# Substitutions in a minibinder against 7-carboxy-7-deazaguanine synthase

The target is 7-carboxy-7-deazaguanine synthase from Bacillota.

Target sequence: MPCQIAEIFSSVQGEGLLVGCRQIFIRLQGCNINCSFCDTPVNESGFCKIEQNPGQKDFRQLPNPLSAEEVAAAVHSYDLSIHHSISLTGGEPLLWTSFIKELIPFIKGTRHGIYLETNGTLPEALSEVIEFIDIIGMDIKLPSISGLTPFWEEHRCFLKVAKKKQVFVKVVVGEDTTKEEIEQAAGLISDYGKSLTMIIQPVSPTAGGIKSVSPGRALYLQQLALKILANVLIIPQTHKIMGQL

Starting binder: MSELERIEEEMLAAAASEEQRREAREFIRLAREKGVEEISPKLLGAMYKVFGGDIQRFAEILRRLRRQ

Here is the predicted structure of the unmutated complex.
């Protein structure tokens, strides 16, 4: 079954534990939630954008939706052997489990396989595809910054499945993120292993008025999590600093 | 003529060099023996180039091979 694909490109991962790694990004379109801090582009023109030369923004276009074969062909315009992994990202890639199963056999050949970037709210969908995934970066969506109804139980079920693979948990925080939220996220992670890594990602400022997290606030939130978990890192969106996609 | 033989003819007709023709023959041999999913990334990239970087044309080749 074909899928709406927003873009395909080769660049440096700017978020989470794999920051700095070279990846081929496949951005699947569509999401099951609507976070207030989401910076994923909306309104696809009916075309997938494919960068020809990494970093040059020389996009060519293919009509959406794309078949798995079309996505695979586009991926092979890049040299897979120099890439750490392929990033399945989006919106929410797990809306498209049948498409993922069709695609992955054609896109083997990166150094560490397939990286799934996910909002961590669809544990049953993860179970359908986890055999094809090598590394999982899942979110825990904190209510104060996301503006959404809490997903604590969904995240818990998701992590229970995801820990079968290499997994880390990314938590976006803002200035008003509460002690209780961070402790609840860290506790949820700790129930499956105190050595699992939490990445605290300070929200990036937006034109819509979301402000930076102060250094003192970021360290305070990290300290609260470190009292529960062994591995807590603060990693901002580094691609925005470099001007990378 | 089999579908694999037709695909080979298409790839050889598109190839611009002896190296590309050799790669096209190796591609078809491996697709026949092991299936398209087992072909190395380097060879898949070479075949993308044989078709002049035409994503949709190469995607059609992959689709036809997958149905074998």
């Amino acid at each position: 079954m074909p899928c709406q694909i927003a873009e395909i490109f080769s660049s440096v991962q700017g978020e989470g534990l794999l920051v700095g790694c070279r990846q081929i990004f496949i951005r699947l379109q569509g999401c099951n939630i609507n976070c207030s801090f989401c910076d994923t582009p909306v309104n696809e023109s009916g075309f997938c954008k494919i960068e020809q030369n990494p970093g040059q923004k020389d996009f060519r276009q293919l009509p959406n939706p794309l078949s798995a074969e079309e996505v695979a062909a586009a991926v092979h315009s890049y040299d897979l052997s120099i890439h750490h992994s392929i990033s399945l990202t989006g919106g929410e890639p797990l809306l498209w489990t049948s498409f993922i199963k069709e695609l992955i056999p054609f896109i083997k050949g990166t150094r560490h396989g397939i990286y799934l970037e996910t909002n961590g709210t669809l544990p049953e969908a993860l179970s359908e595809v986890i055999e094809f995934i090598d590394i999982i970066g899942m979110d825990i969506k904190l209510p104060s910054i996301s503006g959404l109804t809490p997903f604590w139980e969904e995240h818990r079920c998701f992590l229970k499945v995801a820990k079968k693979k290499q997994v880390f948990v990314k938590v976006v925080v803002g200035e008003d993120t509460t002690k209780e939220e961070i402790e609840q996220a860290a506790g949820l992670i700790s129930d499956y292993g105190k050595s699992l890594t939490m990445i605290i990602q300070p929200v990036s400022p937006t034109a819509g008025g979301i402000k930076s997290v102060s250094p003192g606030r970021a360290l305070y939130l990290q300290q609260l999590a470190l009292k529960i978990l062994a591995n807590v890192l603060i990693i901002p969106q580094t691609h925005k600093i470099m001007g990378q996609l | 003529m089999s579908e694999l033989e037709r695909i080979e003819e298409e790839m050889l007709a598109a190839a611009a060099s002896e190296e590309q023709r050799r790669e096209a023959r190796e591609f078809i041999r491996l697709a026949r023996e092991k299936g398209v999913e087992e072909i190395s990334p380097k060879l898949l990239g070479a075949m993308y180039k044989v078709f002049g970087g035409d994503i949709q044309r190469f995607a059609e080749i992959l689709r036809r091979l997958r149905r074998q």

All structures and effects on binding described here come from computation, not experiment.

## Binder helices 3 and 4

Design 1 introduces G45→K and Q56→V into the starting binder, which serves as the reference, and predicted affinity falls sharply. G45 only grazes target H76, while Q56 lies against target L62 and hydrogen-bonds to target E70. Valine cannot make that bond, but the model places this variant too uncertainly to show which substitution matters.

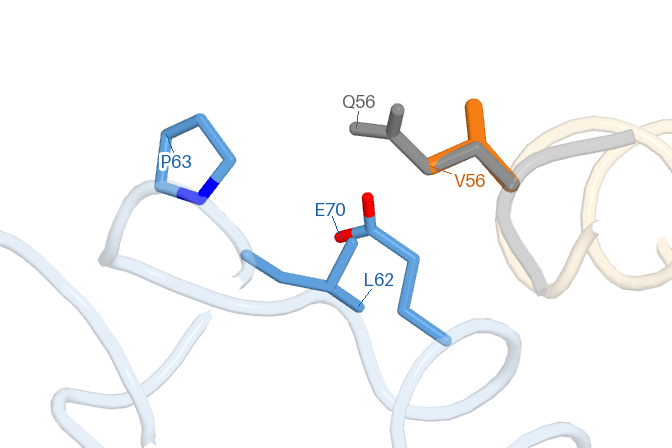
Q56→V near target L62 and E70, overlaid on the reference pose, with the old side chain gray, the new one orange and target residues blue. Only one of the repeated predictions is pictured each time, with dashes for its possible hydrogen bonds; the description keeps to bonds found in a majority of the models.

Design 2 pairs G45→K with F58→L and is predicted to bind much worse. K45 scarcely reaches target H76, like the glycine before it, and the smaller L58 keeps the contact with target A73, which binder I55 now also touches. These small differences do not explain the loss.

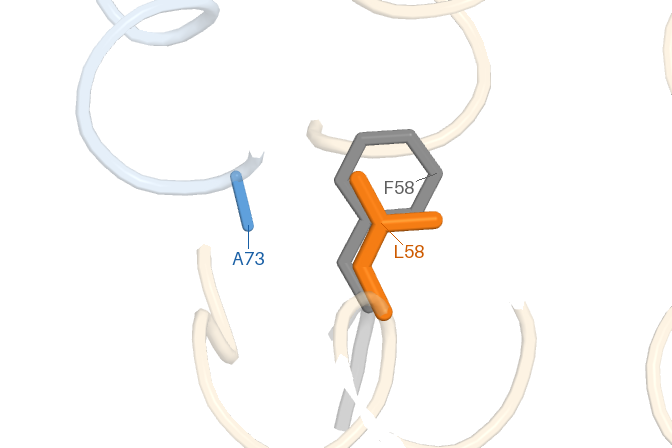
F58→L beside target A73.

Design 3, with R63→N and R66→Y in helix 4, is far less likely to bind, by the model. R63 rests against target E69. R66 forms a salt bridge with that glutamate, hydrogen-bonds to the backbone of target E102 and touches target F106. No reliable pose emerges, but removing both positive charges plausibly suits this acidic patch poorly.

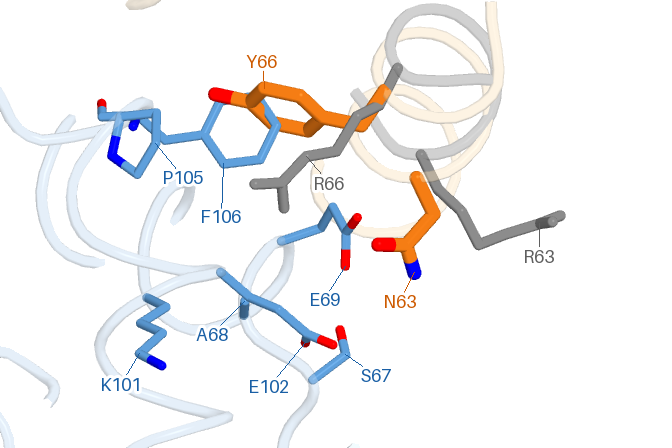
R63→N and R66→Y overlaid on the reference pose, near target E69, E102 and F106.

In design 4, L44→V and L62→I are predicted to destabilize the complex severely. The binder's L44 meets target H76, and its L62 meets target E69. Both replacements are β-branched and less favorable in a helix, which may disturb the fit, although the new arrangement is uncertain.

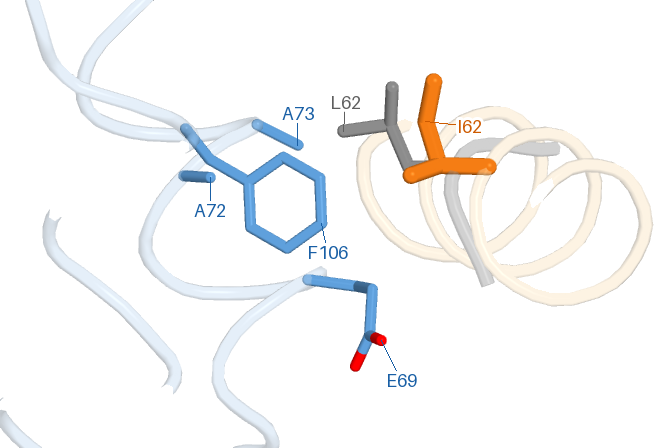
L62→I near target E69, A72, A73 and F106.

## Around target R60 and E69

Design 5 carries I55→S and Q56→S, and is predicted to bind far worse. In the reference, I55 nestles among target R60, L62 and A74. Serine offers little nonpolar surface there and is probably too short to replace the bond from Q56 to target E70. The model finds no convincing placement.

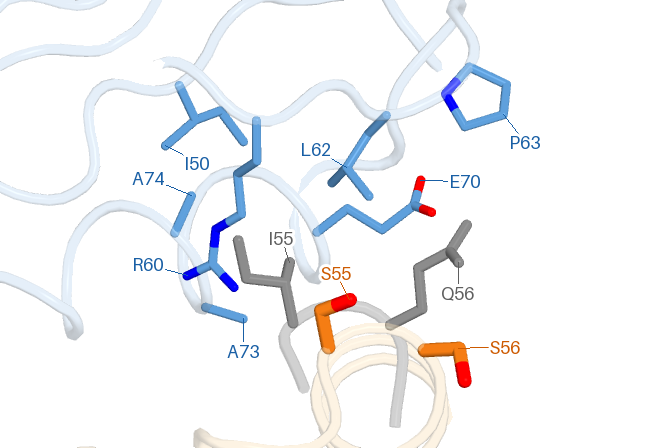
I55→S and Q56→S overlaid on the reference pose, near target R60, L62, E70 and A74.

For design 6, Y48→S with I55→G is predicted to be very harmful. Y48, in helix 3, hydrogen-bonds to target R60 and leans on target S77. Shortening it while deleting the I55 side chain probably leaves a gap around R60, though the resulting pose is unresolved.

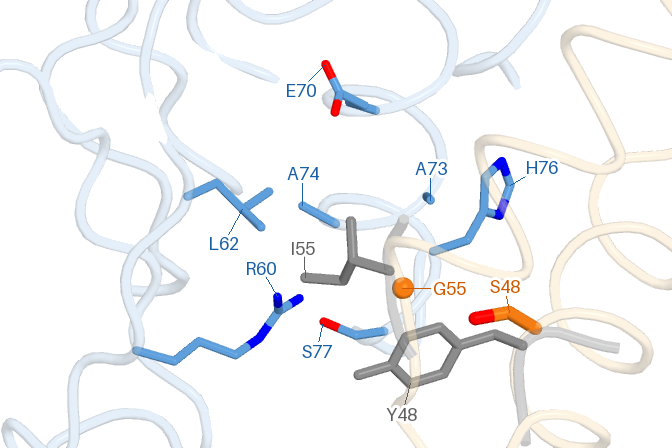
Y48→S and I55→G near target R60, L62, A74 and S77.

Design 7 combines Y48→L and R66→Q, with a steep fall in predicted affinity. Leucine lacks the hydroxyl that bonds to target R60, and neutral glutamine cannot form a salt bridge with target E69. Either loss could be responsible, and the modelled complex is too doubtful to interpret further.

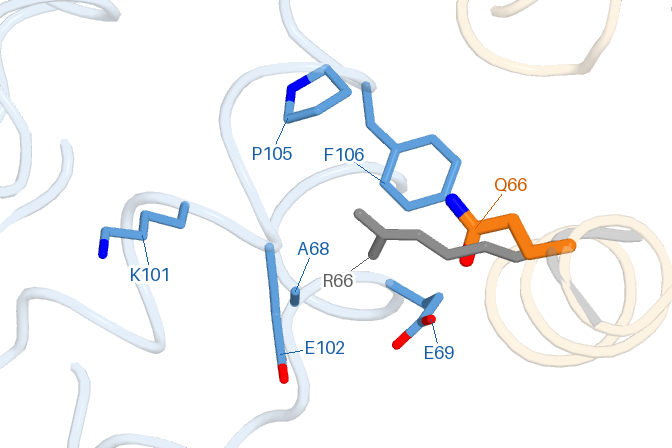
R66→Q overlaid on the reference pose, near target E69, E102 and F106.

With L44→A and I55→V, design 8 is much less likely to bind, by the model, and has no dependable pose. Both side chains stay nonpolar but shrink, facing target H76 and the patch around target L62 respectively. Hydrophobicity without sufficient reach may be inadequate at one or both sites.

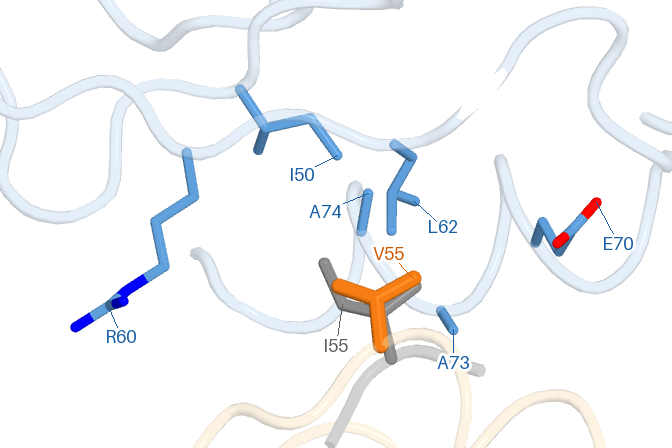
I55→V near target R60, L62 and A74.

Design 9 introduces G53→W and I55→F, which are predicted to destabilize the complex greatly. G53 lies in the loop before helix 4 and hydrogen-bonds to target R60 through its backbone. Large rings could distort this loop or crowd the site that isoleucine fills, but the geometry remains unsettled.

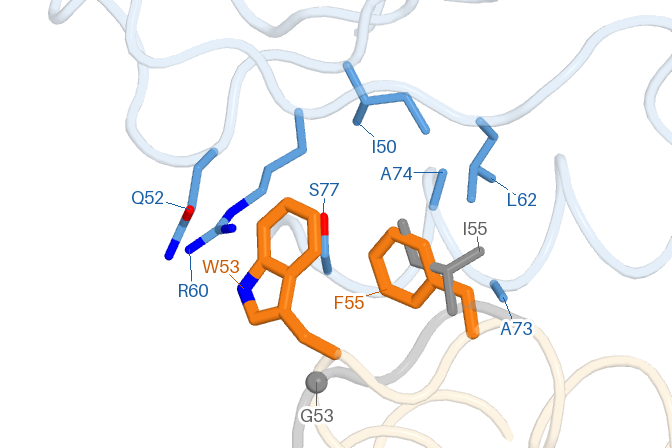
G53→W and I55→F near target R60, L62, A74 and S77.

## Around target A73 and H76

Design 10, carrying L44→A and R66→D, is predicted to bind much worse. Alanine offers less surface to target H76, while aspartate brings a negative charge to the site between target E69 and E102. Repulsion is a reasonable inference, though there is no trustworthy pose to support it.

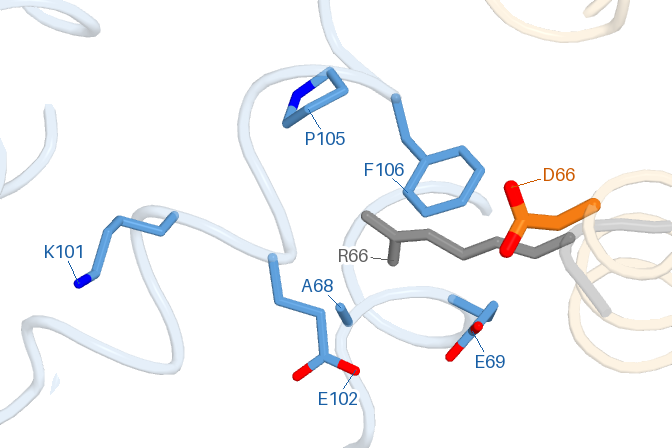
R66→D near target E69, E102 and F106.

Design 11 combines L44→M and F58→L, and predicted affinity rises sharply. M44 retains the contact with target H76, and L58 the one with target A73. Flexible, unbranched methionine may fit the histidine ring better, but the unchanged partners do not explain the gain. F58→L also appeared in the unfavorable design 2, so its effect may depend on its companion. Both substitutions are carried forward in the new reference.

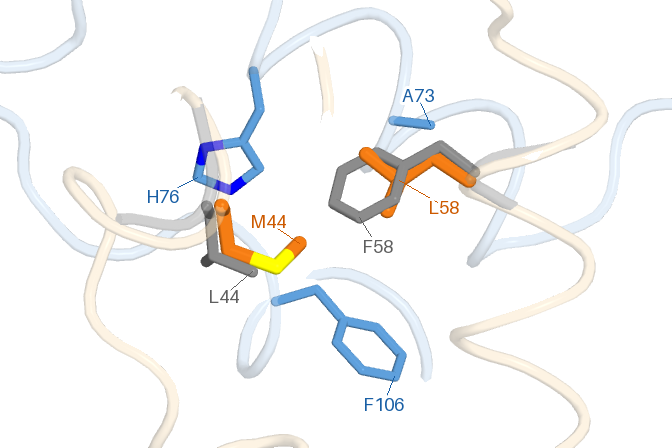
L44→M and F58→L near target A73, H76 and F106.

In design 12, P41→L and the reversal L58→F are predicted to be strongly harmful. P41, early in helix 3, touches target L80. Leucine keeps that contact and adds target G109, while F58 still meets target A73. The contacts give no clear cause, although proline's rigidity or the smaller side chain at 58 may matter.

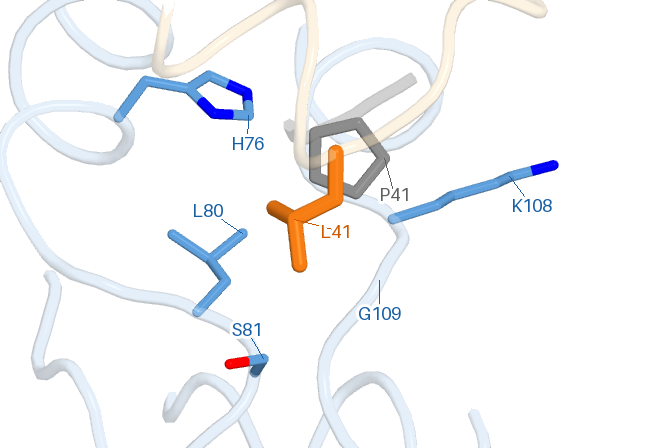
P41→L near target H76, L80 and G109.

Design 13, with E38→D and I55→F, is far less likely to bind, by the model. The loop residue E38 only brushes target K108, and aspartate has less reach. I55 here contacts target R60, L62, E70 and A74. As in design 9, phenylalanine at 55 accompanies an ill-defined pose, suggesting that a ring fits poorly there.

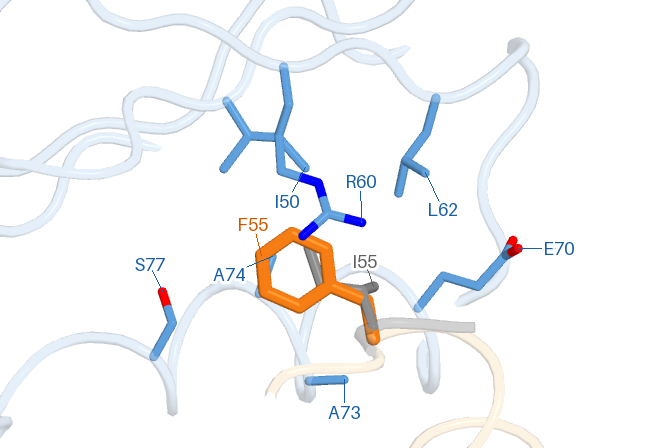
I55→F near target R60, L62, E70 and A74.

## The target loops at Y78 and K108

Design 14 introduces L30→E and G45→K and is predicted to bind better. Position 30, in helix 2, has no persistent target contact before or after. Whereas G45 only grazed target H76, K45 lies against target Y78, where its long aliphatic stem may suit the aromatic residue. Binder E38 also gains a salt bridge with target K108. Designs 1 and 2 fared badly with K45, so any benefit appears to depend on context, and the contribution of E30 is not isolated. This design becomes the reference, retaining both substitutions.

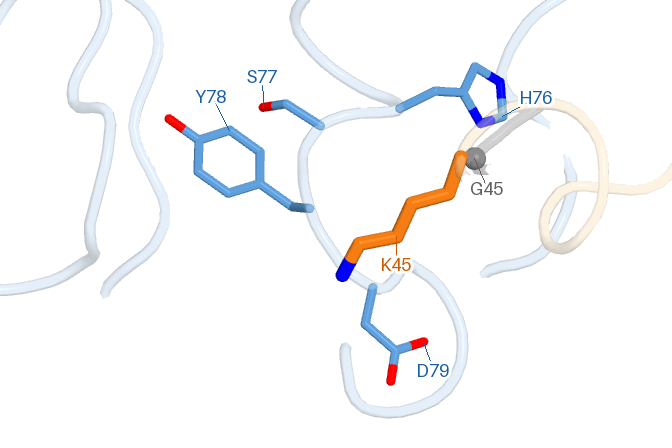
G45→K near target H76, S77, Y78 and D79.

Design 15 carries E38→K and R63→V, and its predicted affinity drops steeply. Lysine puts a like charge opposite target K108 in place of the salt-bridging glutamate. Valine cannot reproduce the hydrogen bond that R63 now makes to target S67, and it removes a positive charge beside target E69. Both may contribute, but the binder's position is uncertain.

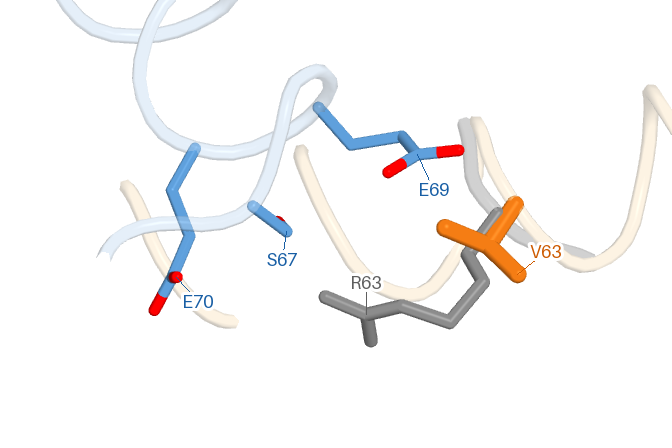
R63→V overlaid on the reference pose, near target S67, E69 and E70.

In design 16, P41→F and G53→Y are predicted to destabilize the complex considerably. F41 touches target H76 as well as L80. Y53 lies against target Q52, R60 and S77 but loses the backbone hydrogen bond to R60, while binder Y48 gains a bond to the backbone of target A73. Meanwhile binder V36, E37 and E38 lose their contacts with target F106, P105 and K108, respectively. The added bulk may shift the binder and lift this loop away.

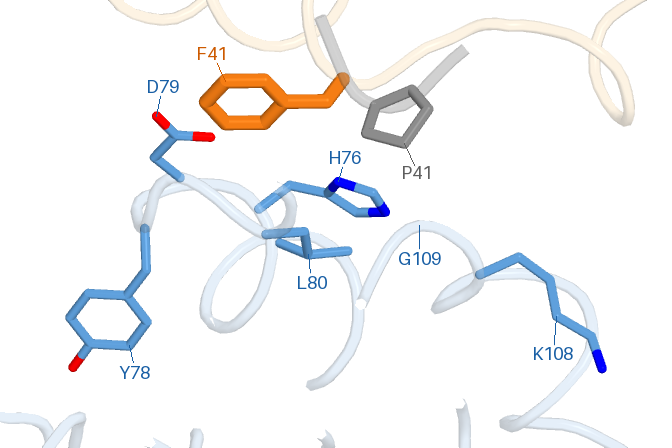
P41→F near target H76, L80, K108 and G109.

## The whole interface

The best design overall is design 14, which differs from the start by L30→E, L44→M, G45→K and F58→L. It is predicted to bind far better than the starting binder, and its interface is modelled with confidence.

Final binder: MSELERIEEEMLAAAASEEQRREAREFIREAREKGVEEISPKLMKAMYKVFGGDIQRLAEILRRLRRQ

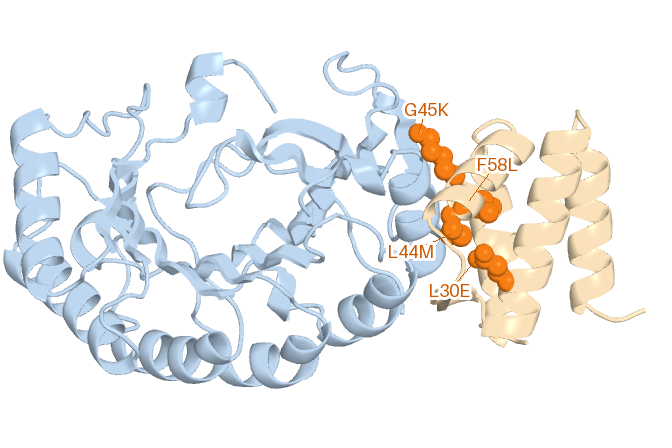
The final complex, with the target pale blue, the binder pale orange and the side chains that differ from the start as orange spheres.

Because every substitution was tested in a pair, preferences at individual positions are inferences. The predictions favor medium-sized nonpolar side chains along the target helix bearing A73, A74 and H76: methionine at binder position 44, isoleucine at 55, and leucine at 58 and 62. With M44 and L58 in place, they also favor the combination of E30 and a lysine at 45 that reaches target Y78.

Around this center, the predictions favor retaining the binder's polar contacts: Y48 and the G53 backbone with target R60, Q56 with target E70, and arginines at 63 and 66 beside target E69. At the edge, they favor a compact P41 against target L80, with binder V36 and E37 against target F106 and P105, and an acidic E38 opposite target K108.

The changes to avoid, by these predictions, are shrinking positions 44, 48 or 55, placing aromatic rings at 41, 53 or 55, and removing or reversing the charges at 38, 63 and 66.